Designing a nanobody against O-succinylhomoserine (thiol)-lyase

A glutamate sits on a strand of O-succinylhomoserine (thiol)-lyase from the Chlorella clade, offering a charged hydrogen-bond acceptor in a site it shares with valines, glycines and a lysine. This protein is our target, and the binder is a nanobody. All structures and binding outcomes here are computed predictions, with no experimental measurement behind them.

Target sequence: MASGGDSALKKLTITVGAANGHGVHALLPSEPAVCVVEVPGAQQARGQTKPGRQDKGGTQWGDSLEFEYEGGTPRALHVEVHGQLHGGAVDDLVGAGDVDLHEVLERGTKQVVEVTLTKGGRELGAVELCIQHRAMPDKQLG

Starting nanobody: EVQLVESGGGLVQAGGSLRLSCVASGITVEDSALAWYRQPPGNERDWVATIFEDYIRYADSVKGRFTVSRDNAKNTLYLQMNSLEPEDTATYYCWDFDTNIWGQGTLVTVSS

Co-folded model of the target and the binder:
């Protein structure tokens, strides 16, 4: 087990913007899309958006999901887009994709990426994520 | 409070050009992830373009004709629209990724 330093708490904020593509456009109005994000290594490693608004350009959320962790920066992020059934169940997968957080965050503490959504080897759309890494700027801990 | 105010819309003939502006307050355009959307009459909003630093993406329907840019000193996002077609007729909105705030929109009408 590695410790990233004596500043114990760090935060990764994932803002989910819009998803587009054939699989996203095919969702029924009664199945608003939700985006599920997993960040292995975070304390609560799984988060979910509220149901998004569907339009001709796809689905839009604008939701932020926060992931707290200790030690080294998580290396990966997994994202899925689902249609949400009545009663709030998440079971109609549109597609999923992964982000190499190490590669993305080398460029800075805030990045926007487009993640390709695949299902069964087929590309069905993409989702835009804004990824913000906030190492606690608590300089009094030195 | 975050506000986004679009302007520059109007009536233009097909093949013409128009530049839209989105003036921001409460956020810094330079540091923000921003997008343009448009809503054709009687239809839902469609994504047009996204910009953050050197990340820029366009909807297929506007690639090569539209260019998004910023003037950081004026805290303003622009959409340069060239080779306009009647199908580009819509109310155009800017949107802030971080705050989920929309502008009020500016109407563009492209006549044949």
């Amino acid at each position: 087990m590695a410790s990233g330093g004596d500043s114990a708490l760090k935060k990764l904020t994932i803002t989910v913007g819009a998803a587009n593509g054939h699989g996203v456009h095919a969702l029924l109005p009664s199945e608003p899309a939700v985006c599920v994000v997993e960040v292995p290594g975070a304390q609560q490693a799984r988060g979910q958006t509220k149901p998004g608004r569907q339009d001709k350009g796809g689905t839009q959320w604008g939701d932020s999901l926060e992931f707290e962790y200790e030690g080294g920066t998580p290396r990966a992020l997994h994202v899925e887009v689902h249609g949400q059934l009545h009663g709030g169940a998440v079971d109609d997968l549109v597609g999923a994709g992964d982000v190499d957080l190490h590669e993305v965050l080398e460029r800075g503490t805030k990045q926007v990426v487009e993640v390709t959504l695949t299902k069964g080897g087929r590309e069905l759309g993409a989702v835009e994520l804004c990824i913000q890494h906030r190492a606690m700027p608590d300089k009094q801990l030195g | 409070e975050v506000q986004l105010v679009e302007s520059g819309g109007g009536l233009v003939q097909a093949g013409g050009s128009l530049r839209l502006s989105c003036v921001a307050s409460g956020i810094t355009v330079e540091d923000s992830a921003l997008a343009w959307y448009r809503q054709p009459p009687g239809n839902e909003r469609d994504w047009v373009a996204t910009i953050f630093e050197d990340y820029i993406r366009y909807a297929d329907s506007v690639k090569g004709r539209f260019t998004v840019s910023r003037d950081n000193a004026k805290n303003t996002l622009y959409l340069q629209m060239n080779s306009l077609e009647p199908e580009d007729t819509a109310t155009y909105y800017c949107w802030d990724f971080d705050t989920n705030i929309w502008g009020q929109g500016t109407l563009v009408t492209v006549s044949s």

Numbering runs sequentially along each chain, rather than by an antibody scheme, which makes that glutamate E128. The nanobody meets the target with its three binding loops, CDR1, CDR2 and CDR3, and with part of its framework. Each design is made from the best design so far and compared with it.

What happens with F to N at position 52, in CDR2? The design ranks worse. The binder's F52 rests against target K110, Q111 and V112, and the variant cannot be placed with confidence. A small polar amide probably covers this patch less well than a ring.

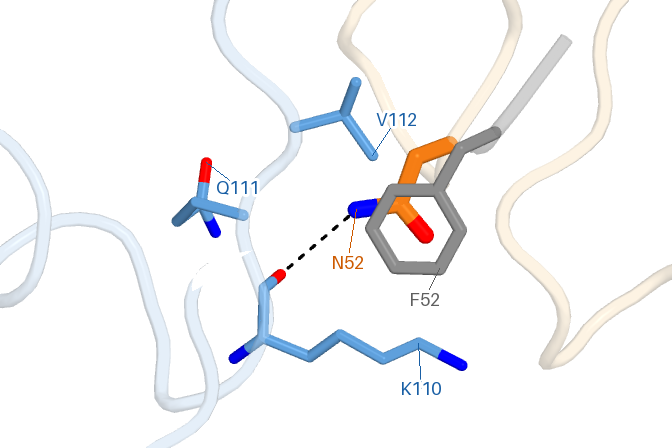
F to N at position 52, with the old side chain gray, the new one orange, and target K110, Q111 and V112 blue. Each close-up shows one of several predicted models, with close polar atoms joined by dashes; some don't hold up in repeat predictions, and the text doesn't count them.

How does A to L at position 33 fare alongside R to H at position 57? Predicted binding is weaker. In CDR1, A33 grazes target K110 and V112, while R57 in CDR2 just reaches target E114 and E128. The new complex is uncertain, and such light contacts do not explain the loss.

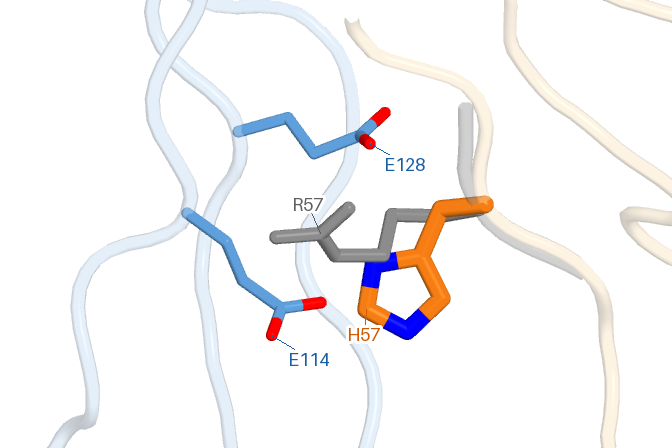
R to H at position 57, overlaid on the earlier pose, near target E114 and E128.

What about Y to F at position 55 with F to I at position 97? The pair is predicted to be harmful. Y55 in CDR2 lies against target V112 and V113 and hydrogen-bonds to E128, while F97 in CDR3 covers target G17, E128 and C130. No reliable pose emerges, and either the missing hydroxyl at 55 or the missing ring at 97 could be responsible.

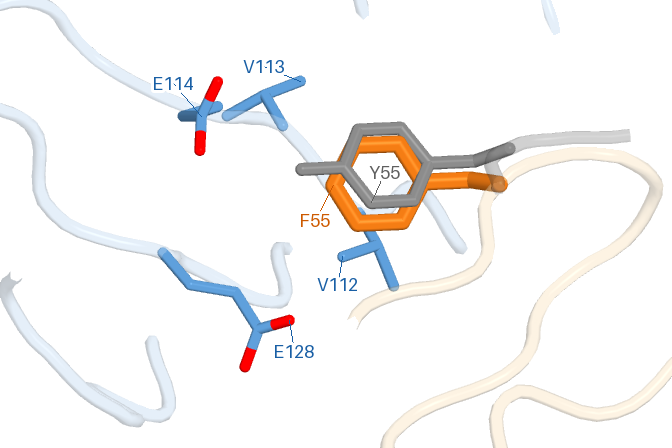
Y to F at position 55, beside target V112, V113, E114 and E128.

What comes of D to W at position 31 with R to Y at position 57? This design ranks worse. D31 in CDR1 makes a backbone hydrogen bond with target K110, and R57 sits near two target glutamates. Bulky rings may fit poorly where complementary charges stood, though the variant's placement is unresolved.

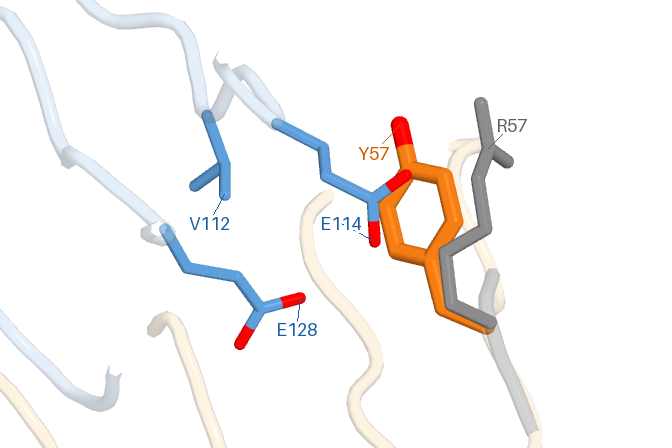
R to Y at position 57, laid onto the earlier pose, with target V112, E114 and E128.

How does CDR3 take F to P at position 97? Predicted binding weakens. The phenylalanine lies over target G17, where the lack of a side chain leaves room for a flat ring. Proline has less reach and restricts the backbone, which may be why no dependable complex appears.

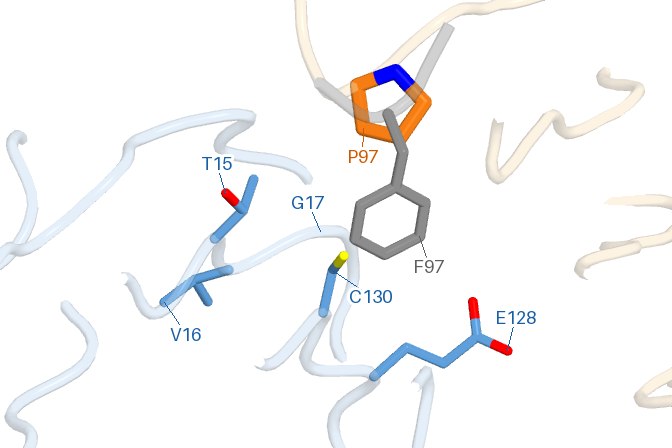
F to P at position 97, superimposed on the earlier pose, facing target G17, E128 and C130.

What if T to R at position 50 accompanies Y to S at position 55? The result ranks worse. Both original CDR2 residues hydrogen-bond to target E128. The new contacts are uncertain, but arginine may be too long for the space despite its suitable charge, and serine too short to reach.

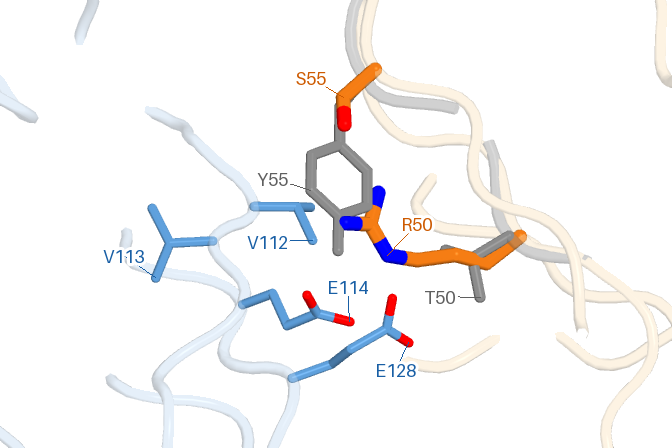
T to R at position 50 and Y to S at position 55, on the earlier pose, near target V112 and E128.

What is the effect of F to M at position 52 plus D to W at position 98? Together they are predicted to be harmful. The binder gives up both the F52 ring beside target K110 and the salt bridge from D98, in CDR3, to that same lysine. Either loss could matter, and the model offers no trustworthy new arrangement.

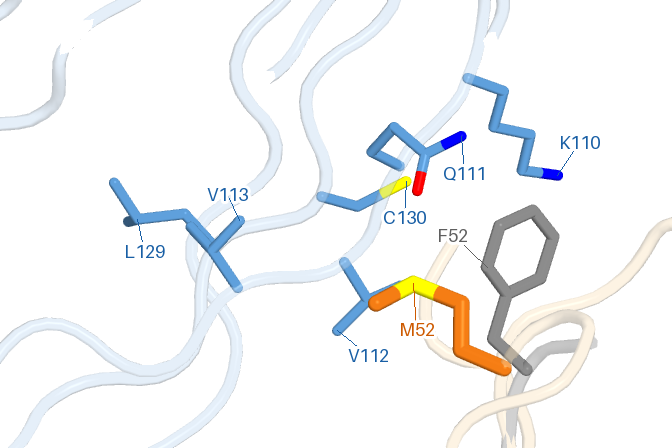
F to M at position 52, overlaid on the earlier pose, with target K110, Q111 and V112.

Where does Y to R at position 55 with N to S at position 100 lead? It leads to weaker predicted binding. Y55 touches the target's valine pair, and N100 in CDR3 touches target G62. The variant has no clear binding position, and this design alone cannot separate the mutations.

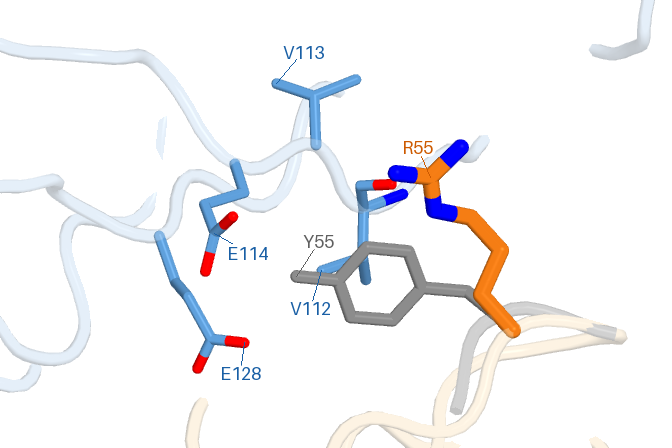
Y to R at position 55 in the double mutant, on the earlier pose, near target V112, V113 and E128.

And Y to R at position 55 by itself? It also ranks worse, so this mutation needs no partner to lower the ranking. Arginine could in principle pair with target E128, but no convincing pose results. A positive charge seems a poor substitute for tyrosine's combination of ring and hydroxyl.

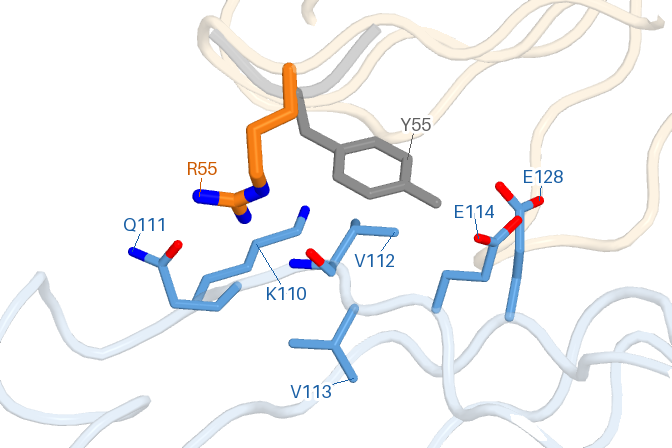
Y to R at position 55 alone, on the earlier pose, near target V112, V113, E114 and E128.

How do Y to I at position 55 and D to E at position 98 perform? Predicted binding is weaker. Isoleucine cannot supply tyrosine's hydrogen bond to target E128, and glutamate lengthens the acid that pairs with target K110. With the geometry unsettled, either could be at fault.

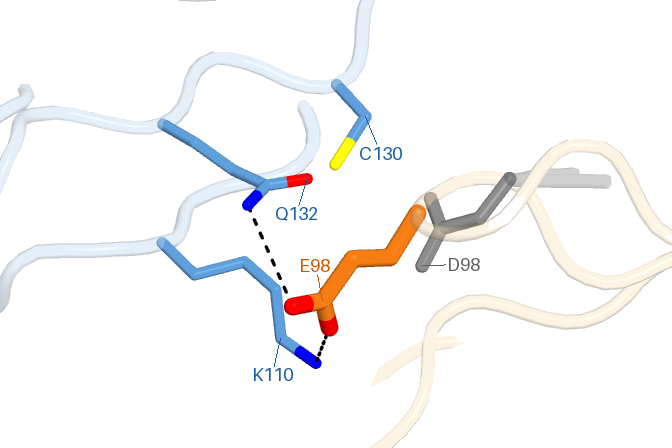
D to E at position 98, with target K110, C130 and Q132.

What does A to S at position 33 do? It is predicted to be harmful, and the starting nanobody remains the best design so far. Alanine only brushes target K110 and V112. A hydroxyl may be unwelcome beside the valine, although the variant cannot be positioned well enough to tell.

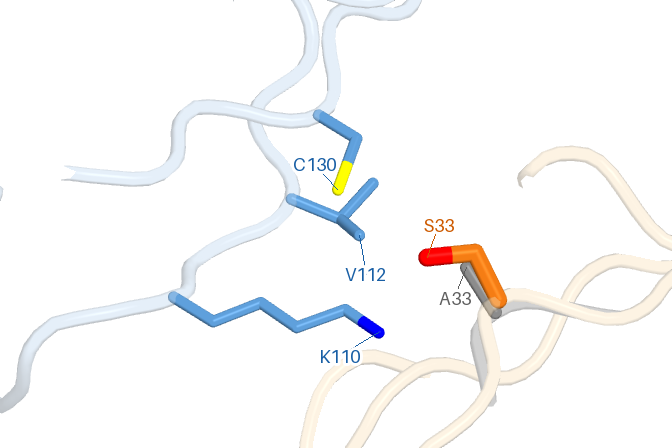
A to S at position 33, laid onto the earlier pose, by target K110, V112 and C130.

What follows from E to R at position 53 with F to Y at position 97? The design ranks far better, and both mutations are carried forward. Y97 keeps the old ring's contacts, adds target T15, and hydrogen-bonds to both the side chain and backbone of E128. In CDR2, E53 skims target K110 and Q111, whereas its replacement has no lasting contact. The new hydroxyl is the likelier explanation, but neither mutation is tested alone.

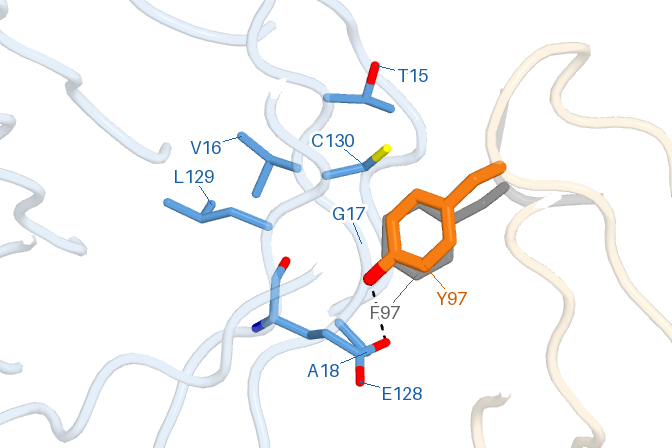
F to Y at position 97, with target T15, G17, E128 and C130.

How about F to D at position 52 with W to T at position 95? Predicted binding is far weaker. F52 covers the target around V112, and W95 in CDR3 lies over target G17 and G62. The variant finds no secure placement, plausibly because two broad rings give way to small polar groups.

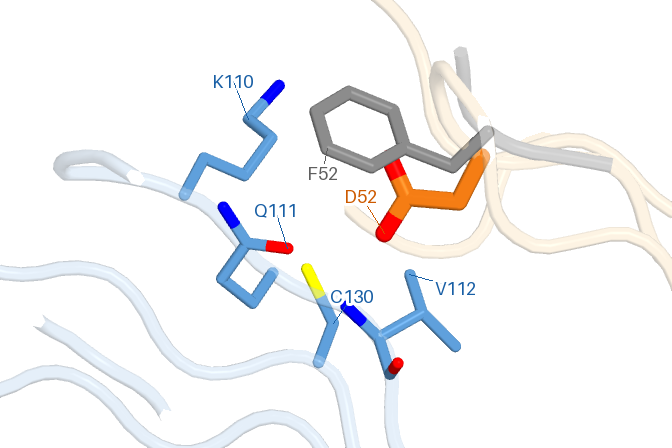
F to D at position 52, superimposed on the earlier pose, near target K110, Q111 and V112.

What happens when T to V at position 50 joins D to A at position 54? The design ranks far worse. T50 touches and hydrogen-bonds to target E128, while D54, also in CDR2, has no consistent target partner. Valine resembles threonine in shape but lacks its hydroxyl, which suggests the bond matters. The new pose is doubtful, however, and D54 might support the loop.

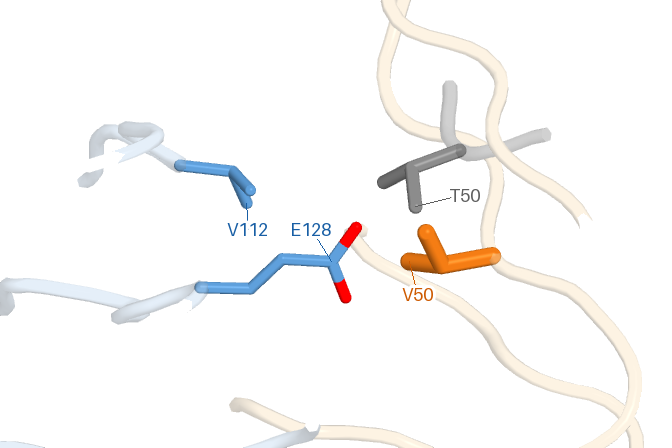
T to V at position 50, beside target V112 and E128.

How does the interface respond to Y to D at position 55? The mutation is predicted to be very harmful. It removes the ring from target V112 and V113 and swaps a hydrogen-bond donor for an acid near E128. Lost packing and charge repulsion could both explain why no credible complex forms.

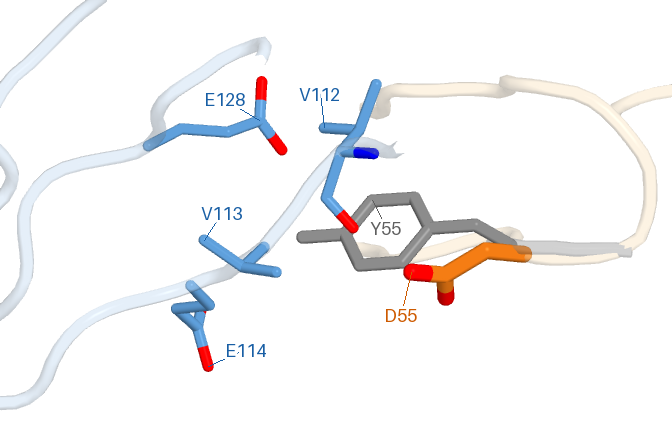
Y to D at position 55, overlaid on the earlier pose, with target V112, V113 and E128.

What about A to P at position 33? This design ranks better and becomes the best design so far. Alanine by now has only glancing contact with target V112 and C130, whereas proline settles against K110 and V112. Its compact nonpolar ring may fill the gap better than serine or the larger leucine, and may stiffen CDR1. In the framework, E44 and D46 gain contact with target D55, although D46 thereby approaches a like charge.

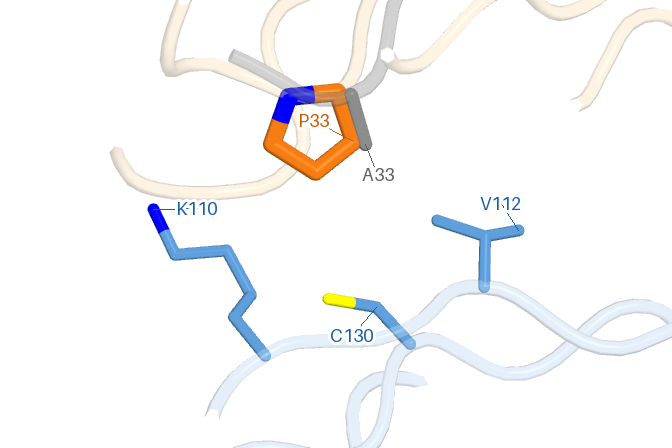
A to P at position 33, with target K110, V112 and C130.

What do D to E at position 31 and F to L at position 52 bring? They bring much weaker predicted binding. D31 has its backbone hydrogen bond with target K110, and F52 leans on target K110 and V112. Charge and hydrophobicity are preserved, yet the pose becomes unreliable, so exact shape probably counts at one or both positions.

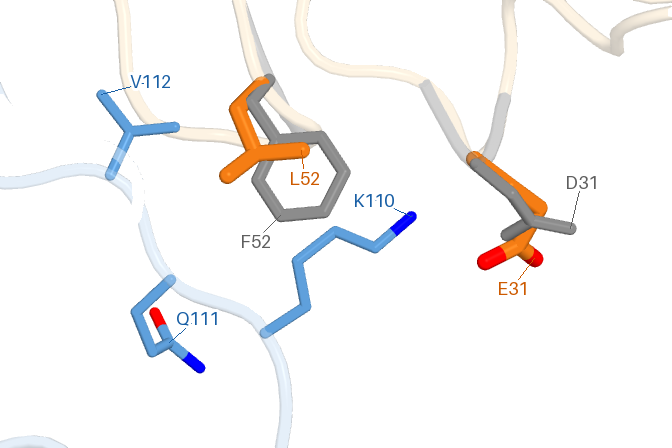
F to L at position 52 and D to E at position 31, on the earlier pose, near target K110, Q111 and V112.

How does R to K at position 57 fare with N to L at position 100? Predicted binding is stronger, and both mutations are kept. R57 at this stage forms a salt bridge with target E114, which lysine simply rests against. N100 hydrogen-bonds to the backbone of target G62, whereas leucine only brushes target T15, G62 and S64. Binder D46 also loses its packing with target D55. These contacts do not explain the gain, and neither mutation can take sole credit.

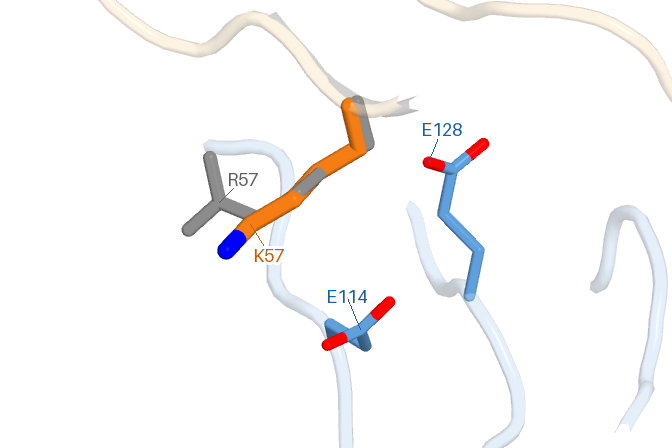
R to K at position 57, beside target E114 and E128.

That design is the best overall and ranks far better than the start, with a confidently modelled interface. It carries P33, R53, K57, Y97 and L100.

Final nanobody: EVQLVESGGGLVQAGGSLRLSCVASGITVEDSPLAWYRQPPGNERDWVATIFRDYIKYADSVKGRFTVSRDNAKNTLYLQMNSLEPEDTATYYCWDYDTLIWGQGTLVTVSS

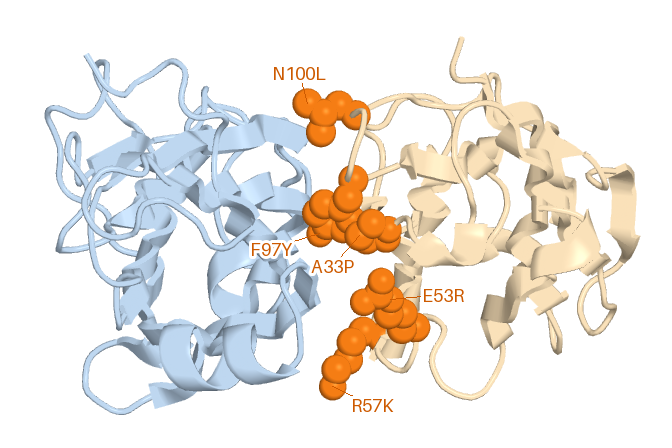
The whole final complex, with the target pale blue, the binder pale orange, and side chains that differ from the start as orange spheres.

So what does this target want from a binder? The predictions favor hydroxyl groups around target E128, supplied by binder T50, Y55 and Y97, with the tyrosine rings also covering the neighbouring strands. Against target K110 and V112 they favor an aromatic F52 and a compact P33, while binder D98 pairs with the lysine's charge and D31 adds a backbone hydrogen bond. Binder W95 covers target G62, and framework Y37, E44, D46 and W47 extend the interface, with E44 forming a salt bridge to the target's R53. The binder's R53, K57 and L100 are supported only as members of pairs.

The predictions argue most directly against asparagine at binder position 52, a charged residue at 55, proline at 97 and serine at 33. The paired mutations add a more tentative warning against removing the hydroxyls or rings that face the target, even when the replacement looks chemically similar.